Biochemist: The target is virulence-associated protein E from Hyphomicrobiales, possibly just one domain of it: MSGLDLRTLARALGGEVTGRGVLAPGPGHSRSNRSLSVRPSASSPVGFVVHSFSGDDFATCRDYVLGKLGMSLDAWRTKEPIVSNIHNWARVLSEINVDIIHVDNDSAARIARAVAIWNEAGPASGSIVQRYLSSRGLSLDLVDNIHEVVRFHPRCPWRDQAEDRTIYVPAMVALMRSITTDEPQAVHRTRLSAEGAKVDRRMLGIAAGAAVKIDSDDAVTMGLSVGEGIESCLAARQLGFQPVWALASAGSISALPVLGGVEALTLLAENDPASDRAISQCAARWHAAGREVTVVTPNFGSDLNDAIREVA

The starting design is a 71-residue minibinder: MTQRELLEAVLAELDRLTVIRLVIDDDGEPSPGSERLTPREFVERRARRGAPIPARDPDTGPVAVPPEALE

This is the structural model for those sequences.
Amino acid sequence: MSGLDLRTLARALGGEVTGRGVLAPGPGHSRSNRSLSVRPSASSPVGFVVHSFSGDDFATCRDYVLGKLGMSLDAWRTKEPIVSNIHNWARVLSEINVDIIHVDNDSAARIARAVAIWNEAGPASGSIVQRYLSSRGLSLDLVDNIHEVVRFHPRCPWRDQAEDRTIYVPAMVALMRSITTDEPQAVHRTRLSAEGAKVDRRMLGIAAGAAVKIDSDDAVTMGLSVGEGIESCLAARQLGFQPVWALASAGSISALPVLGGVEALTLLAENDPASDRAISQCAARWHAAGREVTVVTPNFGSDLNDAIREVA
Amino acid sequence: MTQRELLEAVLAELDRLTVIRLVIDDDGEPSPGSERLTPREFVERRARRGAPIPARDPDTGPVAVPPEALE
């Protein structure tokens, strides 16, 4: 038996699967008030942890979930589940928790490798990164703190999948920081030829929930612009759409949480169906939260960098 | 490039954009209340919105609770 079936957990609690857990109504709440988070955990005696966004008491929430799962109310006090009718649940729960623990360890190691690459990288100004960006009409001089956002690595580690070995390539590297904690979390790498032409791109670390914050958190006002590509966001910034973050993927746009203090969101669209769907999903969420949402679409080309002309 | 030439180039590039302030209906679709904005006016209005305010609210983390879900 592999891990816990989160859909079965969600059905038992009257909730929905959200990532690695379930969001459901808490004890005494209406079915529309899904303020209780429940996540499988091997370190918990009952095999799960709970959090109430409504401030309900922890022990009350734990006992509520145990009741919904048909487990003994004393199960949290033993090393093994006592309730025989839920034997399949205990096994499934343990398998899910082992997978979660393993992912957490791998995540820390991947973040550490990403940060090491970032720390090794040198200035983008005066490098082939500057040549690359200039060839696309983009200037590093327009971003005050560019060295904390974009760098040049002359020998960036790069896994050659075909030859199953690591090679070392020149790359533009950009730091990705957690949207919510601002901690370094990933690095975006754009492989360049010796002449400064784009060859490929990859991310290392945990890119989900992170952004290349072209403008840092303390530059974010009541307004924020977000787009996918670093080059598109640099182009938008040159046009006056700032502060700006590059989220690196359509999936990250669609998943952008509503942020406190940001009253006006500008979405920098690309002309493709994945961008259209991501924009719609993000806009609906932010608009439902009472925020102003504006969409910027290039009239020509596929993205805002394509719309920019090189200034003579 | 002079500052005037740079400004003119920026203004010309802004004219190559479509800027729409959305109003979203209950089905999640843009409604007829959505408004096309002049890109230059939009950028100028954003510049006048005052000083930055600090820090986003981290309470909107990966498990957001819709407003109608709270009592």
């Amino acid at each position: 038996m592999s891990g816990l079936d989160l859909r079965t957990l969600a059905r038992a609690l009257g909730g929905e699967v959200t990532g690695r857990g379930v969001l459901a109504p808490g004890p005494g709440h209406s079915r529309s008030n899904r303020s209780l988070s429940v996540r499988p955990s091997a370190s918990s005696p009952v095999g799960f942890v709970v959090h109430s966004f409504s401030g309900d008491d922890f022990a009350t929430c734990r006992d509520y979930v145990l009741g919904k799962l048909g487990m003994s109310l004393d199960a949290w006090r033993t090393k093994e589940p006592i309730v025989s009718n839920i034997h399949n649940w205990a096994r499934v729960l343990s398998e899910i928790n082992v997978d979660i623990i393993h992912v957490d360890n791998d995540s820390a190691a991947r973040i550490a490798r990403a940060v090491a690459i970032w720390n090794e990288a040198g200035p983008a100004s005066g490098s082939i990164v500057q040549r690359y960006l200039s060839s696309r009409g983009l200037s590093l001089d327009l971003v005050d703190n560019i060295h904390e956002v974009v760098r040049f690595h002359p020998r960036c580690p790069w896994r050659d999948q075909a030859e199953d070995r690591t090679i070392y390539v020149p790359a533009m590297v950009a730091l990705m920081r957690s949207i919510t904690t601002d901690e370094p979390q990933a690095v975006h790498r754009t492989r360049l030829s010796a002449e400064g032409a784009k060859v490929d791109r990859r991310m290392l670390g945990i890119a989900a929930g992170a952004a290349v914050k072209i403008d840092s958190d303390d530059a974010v006002t009541m307004g924020l612009s977000v787009g996918e590509g670093i080059e598109s966001c640099l182009a938008a910034r040159q046009l006056g759409f700032q502060p700006v973050w590059a989220l690196a993927s359509a999936g990250s746009i669609s998943a952008l949480p509503v942020l406190g203090g940001v009253e006006a969101l500008t979405l920098l669209a690309e002309n493709d169906p994945a961008s259209d769907r991501a924009i719609s999903q993000c806009a609906a969420r932010w608009h439902a939260a009472g925020r102003e949402v504006t969409v910027v679409t290039p009239n020509f080309g596929s993205d805002l960098n394509d719309a920019i002309r090189e200034v003579a | 490039m002079t500052q005037r030439e740079l400004l003119e180039a920026v203004l010309a590039e802004l004219d190559r954009l479509t800027v729409i302030r959305l109003v979203i209906d209950d089905d999640g679709e843009p409604s007829p209340g959505s408004e096309r904005l002049t890109p230059r006016e939009f950028v100028e209005r954003r510049a006048r919105r005052g000083a930055p305010i600090p820090a986003r609210d981290p309470d909107t983390g990966p498990v957001a609770v819709p407003p109608e879900a709270l009592e």

How does it sit?

Structural biologist: Its first strand pairs with the target strand running from V293 to T297. The binder's V10, L14, L17, F42 and V43 cover a greasy patch around the target's L239 and F241, while its I24 meets the target's H287. Every structure and binding change here is a computed prediction, not a measurement.

Biochemist: The first trial changes the binder's L to F at position 14 and V to Q at position 23. What happens?

Structural biologist: A large predicted loss. In the parent, our best design so far, the first helix sets L14 against the target's L239 and F241, while V23 only grazes H287. The variant has no reliable placement, and this trial cannot separate the substitutions.

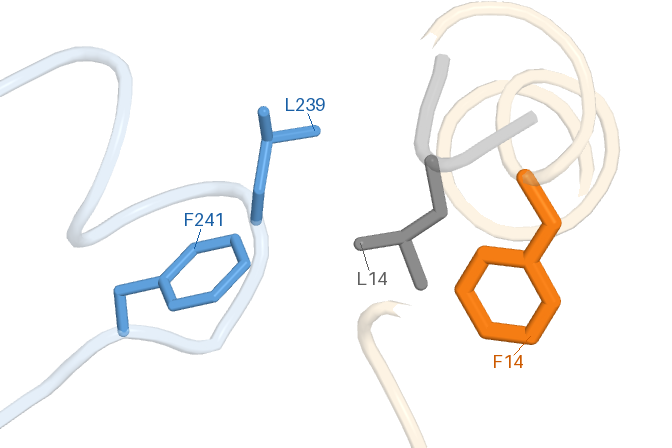
L to F at position 14 on the parent's pose near L239 and F241, with the old side chain gray, the new one orange and target residues blue. The close-ups each come from a single predicted structure, whose polar contacts are dashed; some don't hold up in repeat predictions, and the text doesn't count them.

Biochemist: What about I to V at position 24?

Structural biologist: That is predicted to weaken binding. This loop residue rests against the target's H287 and hydrogen-bonds to it through the backbone. Valine is a carbon shorter and may cover less surface, but its pose is uncertain.

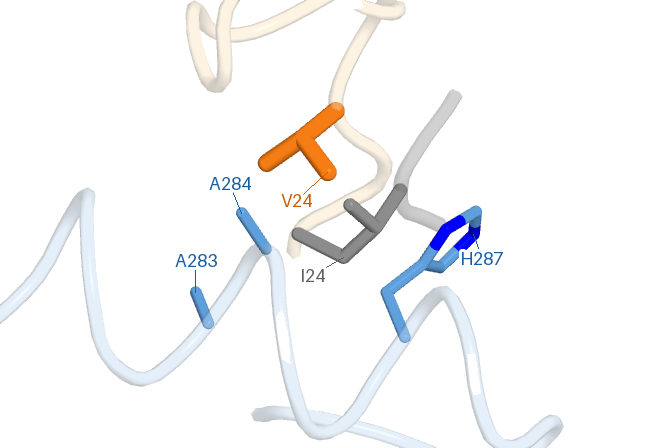
I to V at position 24, near the target's A283, A284 and H287.

Biochemist: And I to A at position 53, with E to A at position 71?

Structural biologist: The pair is predicted to be very harmful. I53, in a loop, touches the target's M222, whereas the terminal E71 has no lasting partner. Lost hydrophobic contact is a plausible cause, though neither substitution is isolated and no dependable pose emerges.

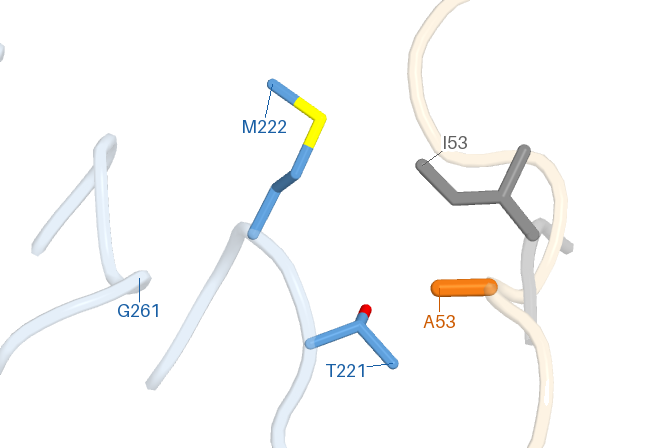
I to A at position 53, near the target's T221 and M222.

Biochemist: How does L to Y at position 17 fare?

Structural biologist: It is predicted to weaken binding greatly. L17, on the pairing strand, nestles among the target's F241, V296, P298 and L304. Tyrosine's ring and polar hydroxyl probably suit that greasy pocket poorly, though the variant cannot be placed with confidence.

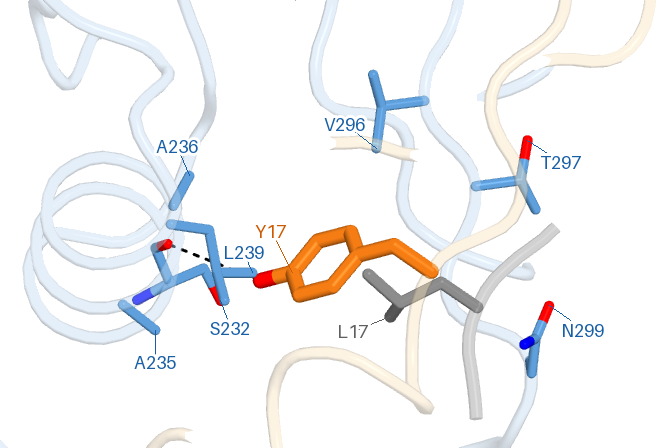
L to Y at position 17, near the target's A235, L239 and V296.

Biochemist: And I to Y at position 20?

Structural biologist: A large predicted loss. I20 forms a backbone hydrogen bond with the target's V295, which tyrosine could also make. With the new pose unresolved, the contacts don't explain this.

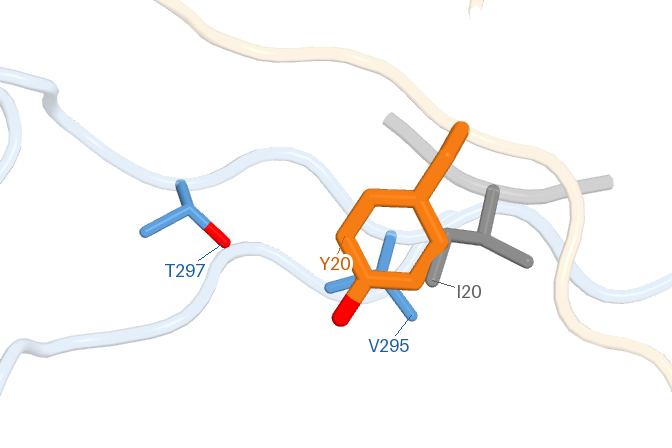
I to Y at position 20, near the target's V295 and T297.

Biochemist: What if D to E at position 15 accompanies I to V at position 24?

Structural biologist: Together they are predicted to be harmful. D15, in the first helix, only brushes the target's N299. The placement is again uncertain, and glutamate shows no sign of offsetting the valine.

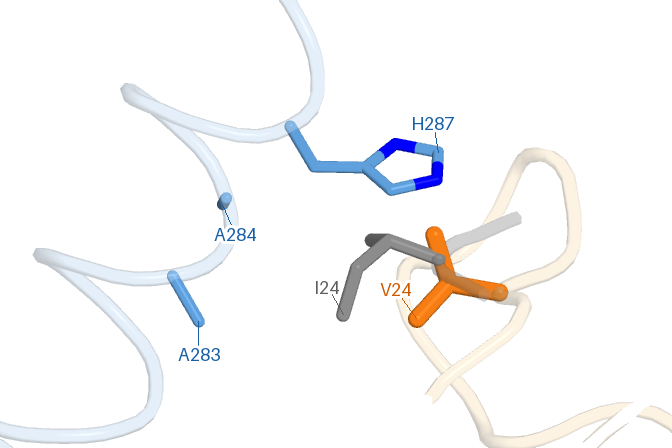
I to V at position 24 on the parent's pose, near the target's A283, A284 and H287.

Biochemist: What does R to A at position 16 do?

Structural biologist: It gives a predicted loss. R16 ends the first helix, bonding to the target's N299 through its backbone and leaning on F300. Alanine keeps the backbone groups, so the long side chain may matter, but there is no trustworthy pose to check.

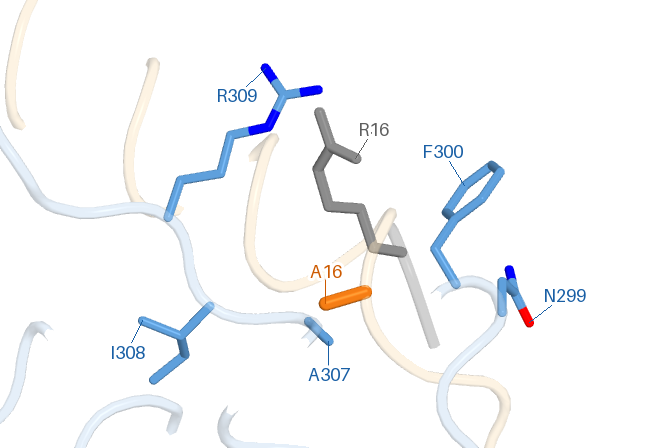
R to A at position 16 on the parent's pose, near the target's N299, F300 and A307.

Biochemist: And A to I at position 9?

Structural biologist: That is predicted to weaken binding. Neither residue makes lasting target contact from this helical site. The binder's R16 gains a hydrogen bond to A307's backbone, but its F42 leaves T266 and its V43 leaves G240 and F241, suggesting an indirect effect on the second helix.

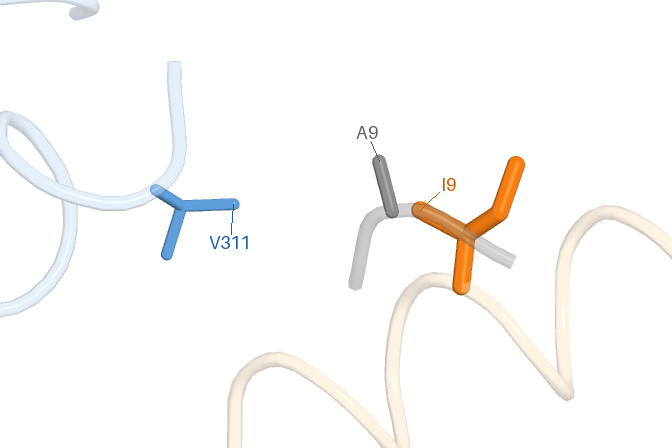
A to I at position 9, near the target's V311.

Biochemist: How about R to F at position 46, with R to K at position 56?

Structural biologist: The predicted loss is large. R46, in the second helix, hydrogen-bonds to the target's T266, and R56, in the third strand, has a salt bridge and hydrogen bond with D217. Phenylalanine's ring cannot donate such bonds, and lysine has less reach. Either could matter, and the pose is undetermined.

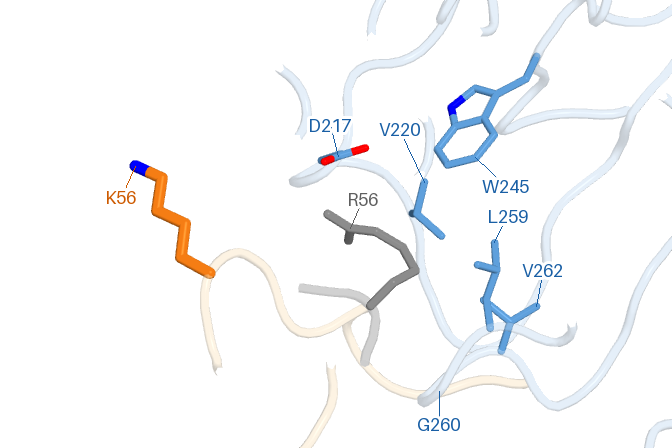
R to K at position 56 on the parent's pose, near the target's D217 and V220.

Biochemist: And A to L at position 64?

Structural biologist: It is predicted to be harmless, with no real gain. On the fourth strand, alanine skims the target's L23. The binder shifts and leucine also reaches S37 and F53, but only glancingly. The parent stays.

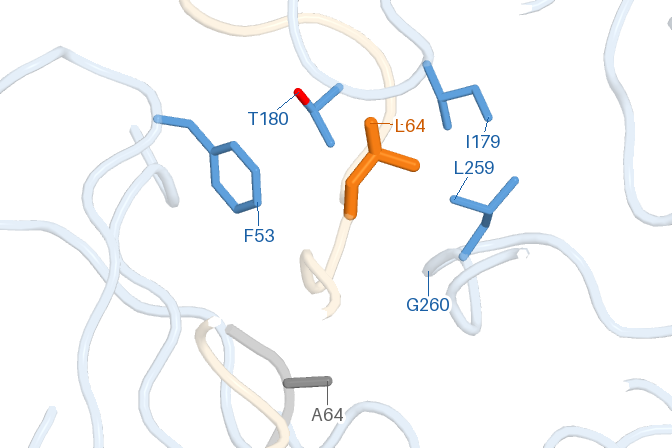
A to L at position 64, with the old binder laid onto the new pose, near the target's F53 and I179.

Biochemist: What about L to F at position 14 alone?

Structural biologist: A predicted loss, though smaller than with glutamine at position 23. The ring may fit less well than leucine against the target's L239 and F241, but no firm pose confirms that.

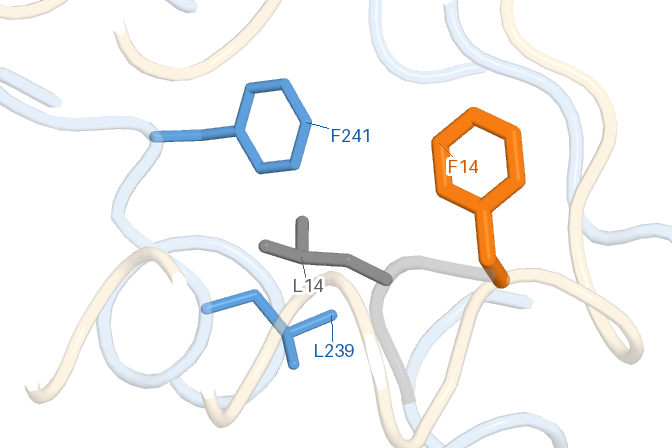
L to F at position 14 on the parent's pose, near the target's L239 and F241.

Biochemist: And P to I at position 54?

Structural biologist: That is predicted to strengthen binding. Proline, in the third strand, had no stable contact. Isoleucine lies against the target's Q242 and forms a backbone hydrogen bond with G240, plausibly because it has the amide hydrogen proline lacks. The binder shifts, bringing its I24 against A284 while its R16 leaves F300. This becomes the parent.

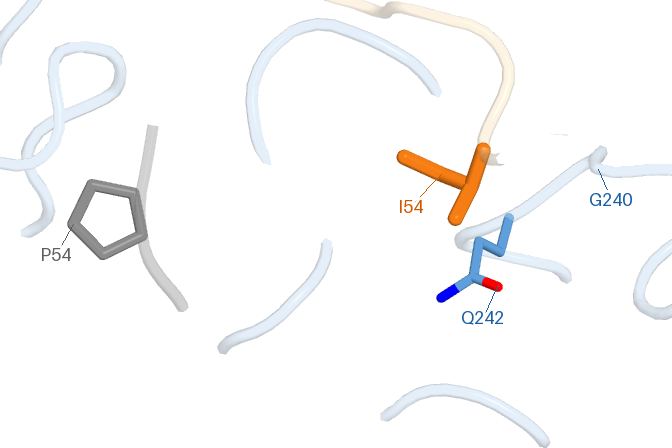
P to I at position 54, with the old binder laid onto the new pose, near the target's G240 and Q242.

Biochemist: On that parent, what does I to T at position 24 do?

Structural biologist: It is predicted to be harmful. Isoleucine touches the target's A283, A284 and H287, whereas the smaller, more polar threonine keeps only A283. The binder also moves, and its F42 loses T294. Reduced packing may explain the outcome in this setting.

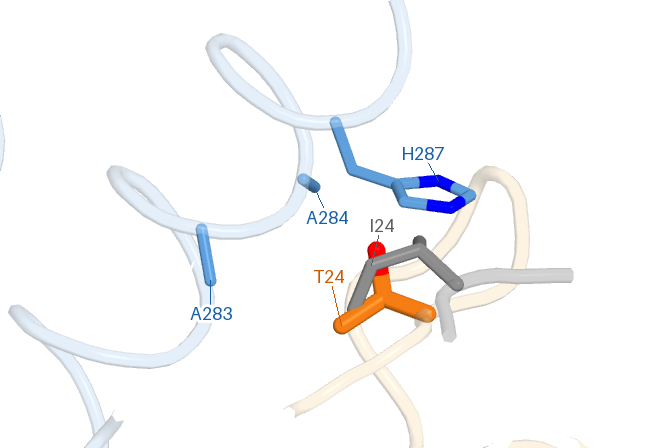
I to T at position 24, near the target's A283, A284 and H287.

Biochemist: And V to I at position 19, with G to L at position 28?

Structural biologist: A predicted gain, and both carry forward. Strand residue 19 still meets the target's V296, perhaps more fully, while loop residue 28 still only grazes A284. The binder's L17 gains L239 and its V23 replaces I24 against H287. Neither substitution can take sole credit.

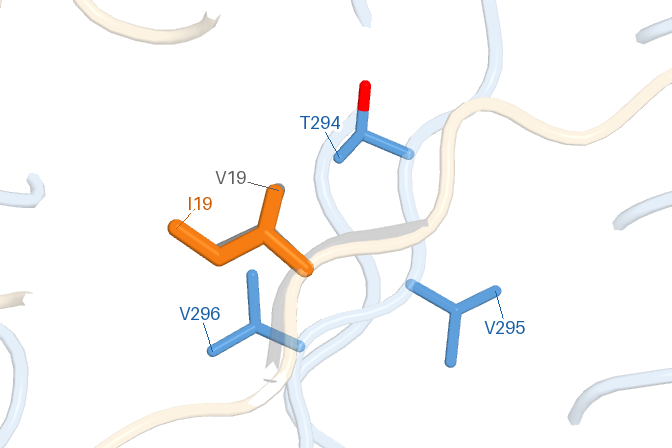
V to I at position 19, with the old binder laid onto the new pose, near the target's T294, V295 and V296.

Biochemist: What about L to F at position 22, with I to R at position 24?

Structural biologist: They are predicted to weaken binding sharply. Phenylalanine keeps the strand's backbone bond to the target's V293 and contact with V295, but trades A283 for H287 and V293 packing. Arginine abandons A283 and A284 to hydrogen-bond with G290's backbone. The binder shifts, and uncovering those alanines may cost more than the new contacts return.

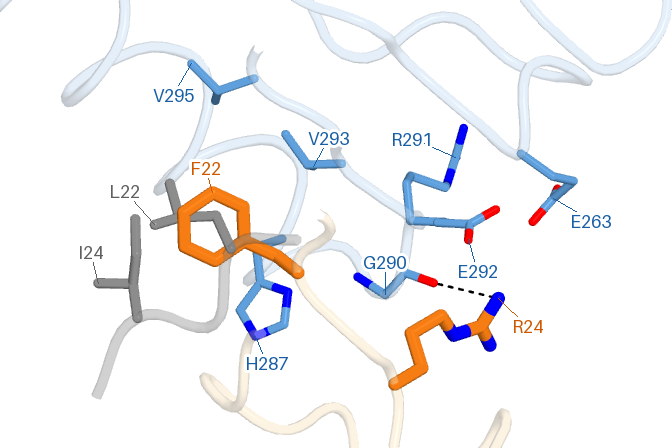
L to F at position 22 and I to R at position 24, near the target's H287, G290, V293 and V295.

Biochemist: And I to T at position 24, with R to Y at position 49?

Structural biologist: This pair is predicted to strengthen binding and becomes the parent. Threonine gives up the target's A283 and A284 but hydrogen-bonds to H287. In the second helix, tyrosine loses arginine's salt bridge to E292 yet spreads across E263, A264 and E292, and the binder's R21 takes up a bridge to E292. Threonine alone was a predicted loss, which points toward tyrosine, but that was on a different parent.

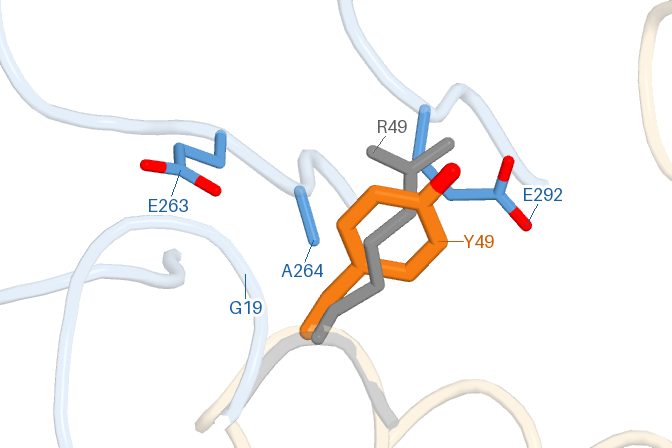
R to Y at position 49, with the old binder laid onto the new pose, near the target's E263, A264 and E292.

Biochemist: How about L to I at position 6, with S to D at position 31?

Structural biologist: The prediction is essentially neutral. Neither the helix site nor the loop site holds the target before or after, so the parent stays.

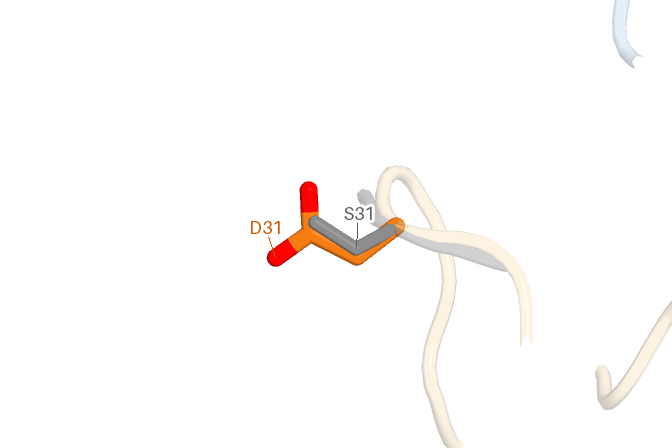
S to D at position 31, with no target residue close enough to draw.

Biochemist: Which design is best overall?

Structural biologist: The one carrying I19, T24, L28, Y49 and I54, with a confidently modelled interface and a large predicted gain over the start: MTQRELLEAVLAELDRLTIIRLVTDDDLEPSPGSERLTPREFVERRARYGAPIIARDPDTGPVAVPPEALE

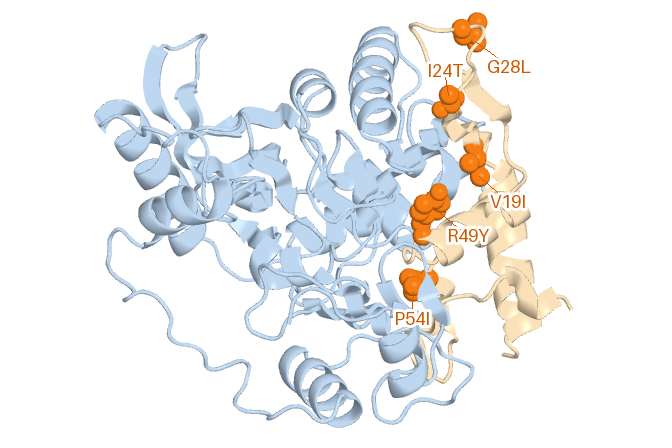
The final complex, with the target pale blue, the binder pale orange and side chains that differ from the start as orange spheres.

Biochemist: So what does this target want from a binder?

Structural biologist: The predictions favor a strand paired along the target's V293 to T297, with backbone bonds continuing to N299. Aliphatic binder residues suit this core: L14 and L17 by the target's F241, I19 by V296, and isoleucine at position 20. Tyrosine at 17 or 20 and phenylalanine at 14 are disfavored, as is trimming R16 to alanine.

Beyond the strand, they favor a residue like I54 that can bond to the target's G240 backbone. The best design also sets Y49 over the target's E263 and A264, with R21 and R45 countering E292's charge. Position 24 depends on context: isoleucine is preferred to valine or threonine in single substitutions, while threonine bonded to H287 works alongside Y49. On the evidence of paired substitutions only, keep L22, I53, R46 and R56, and avoid arginine at 24.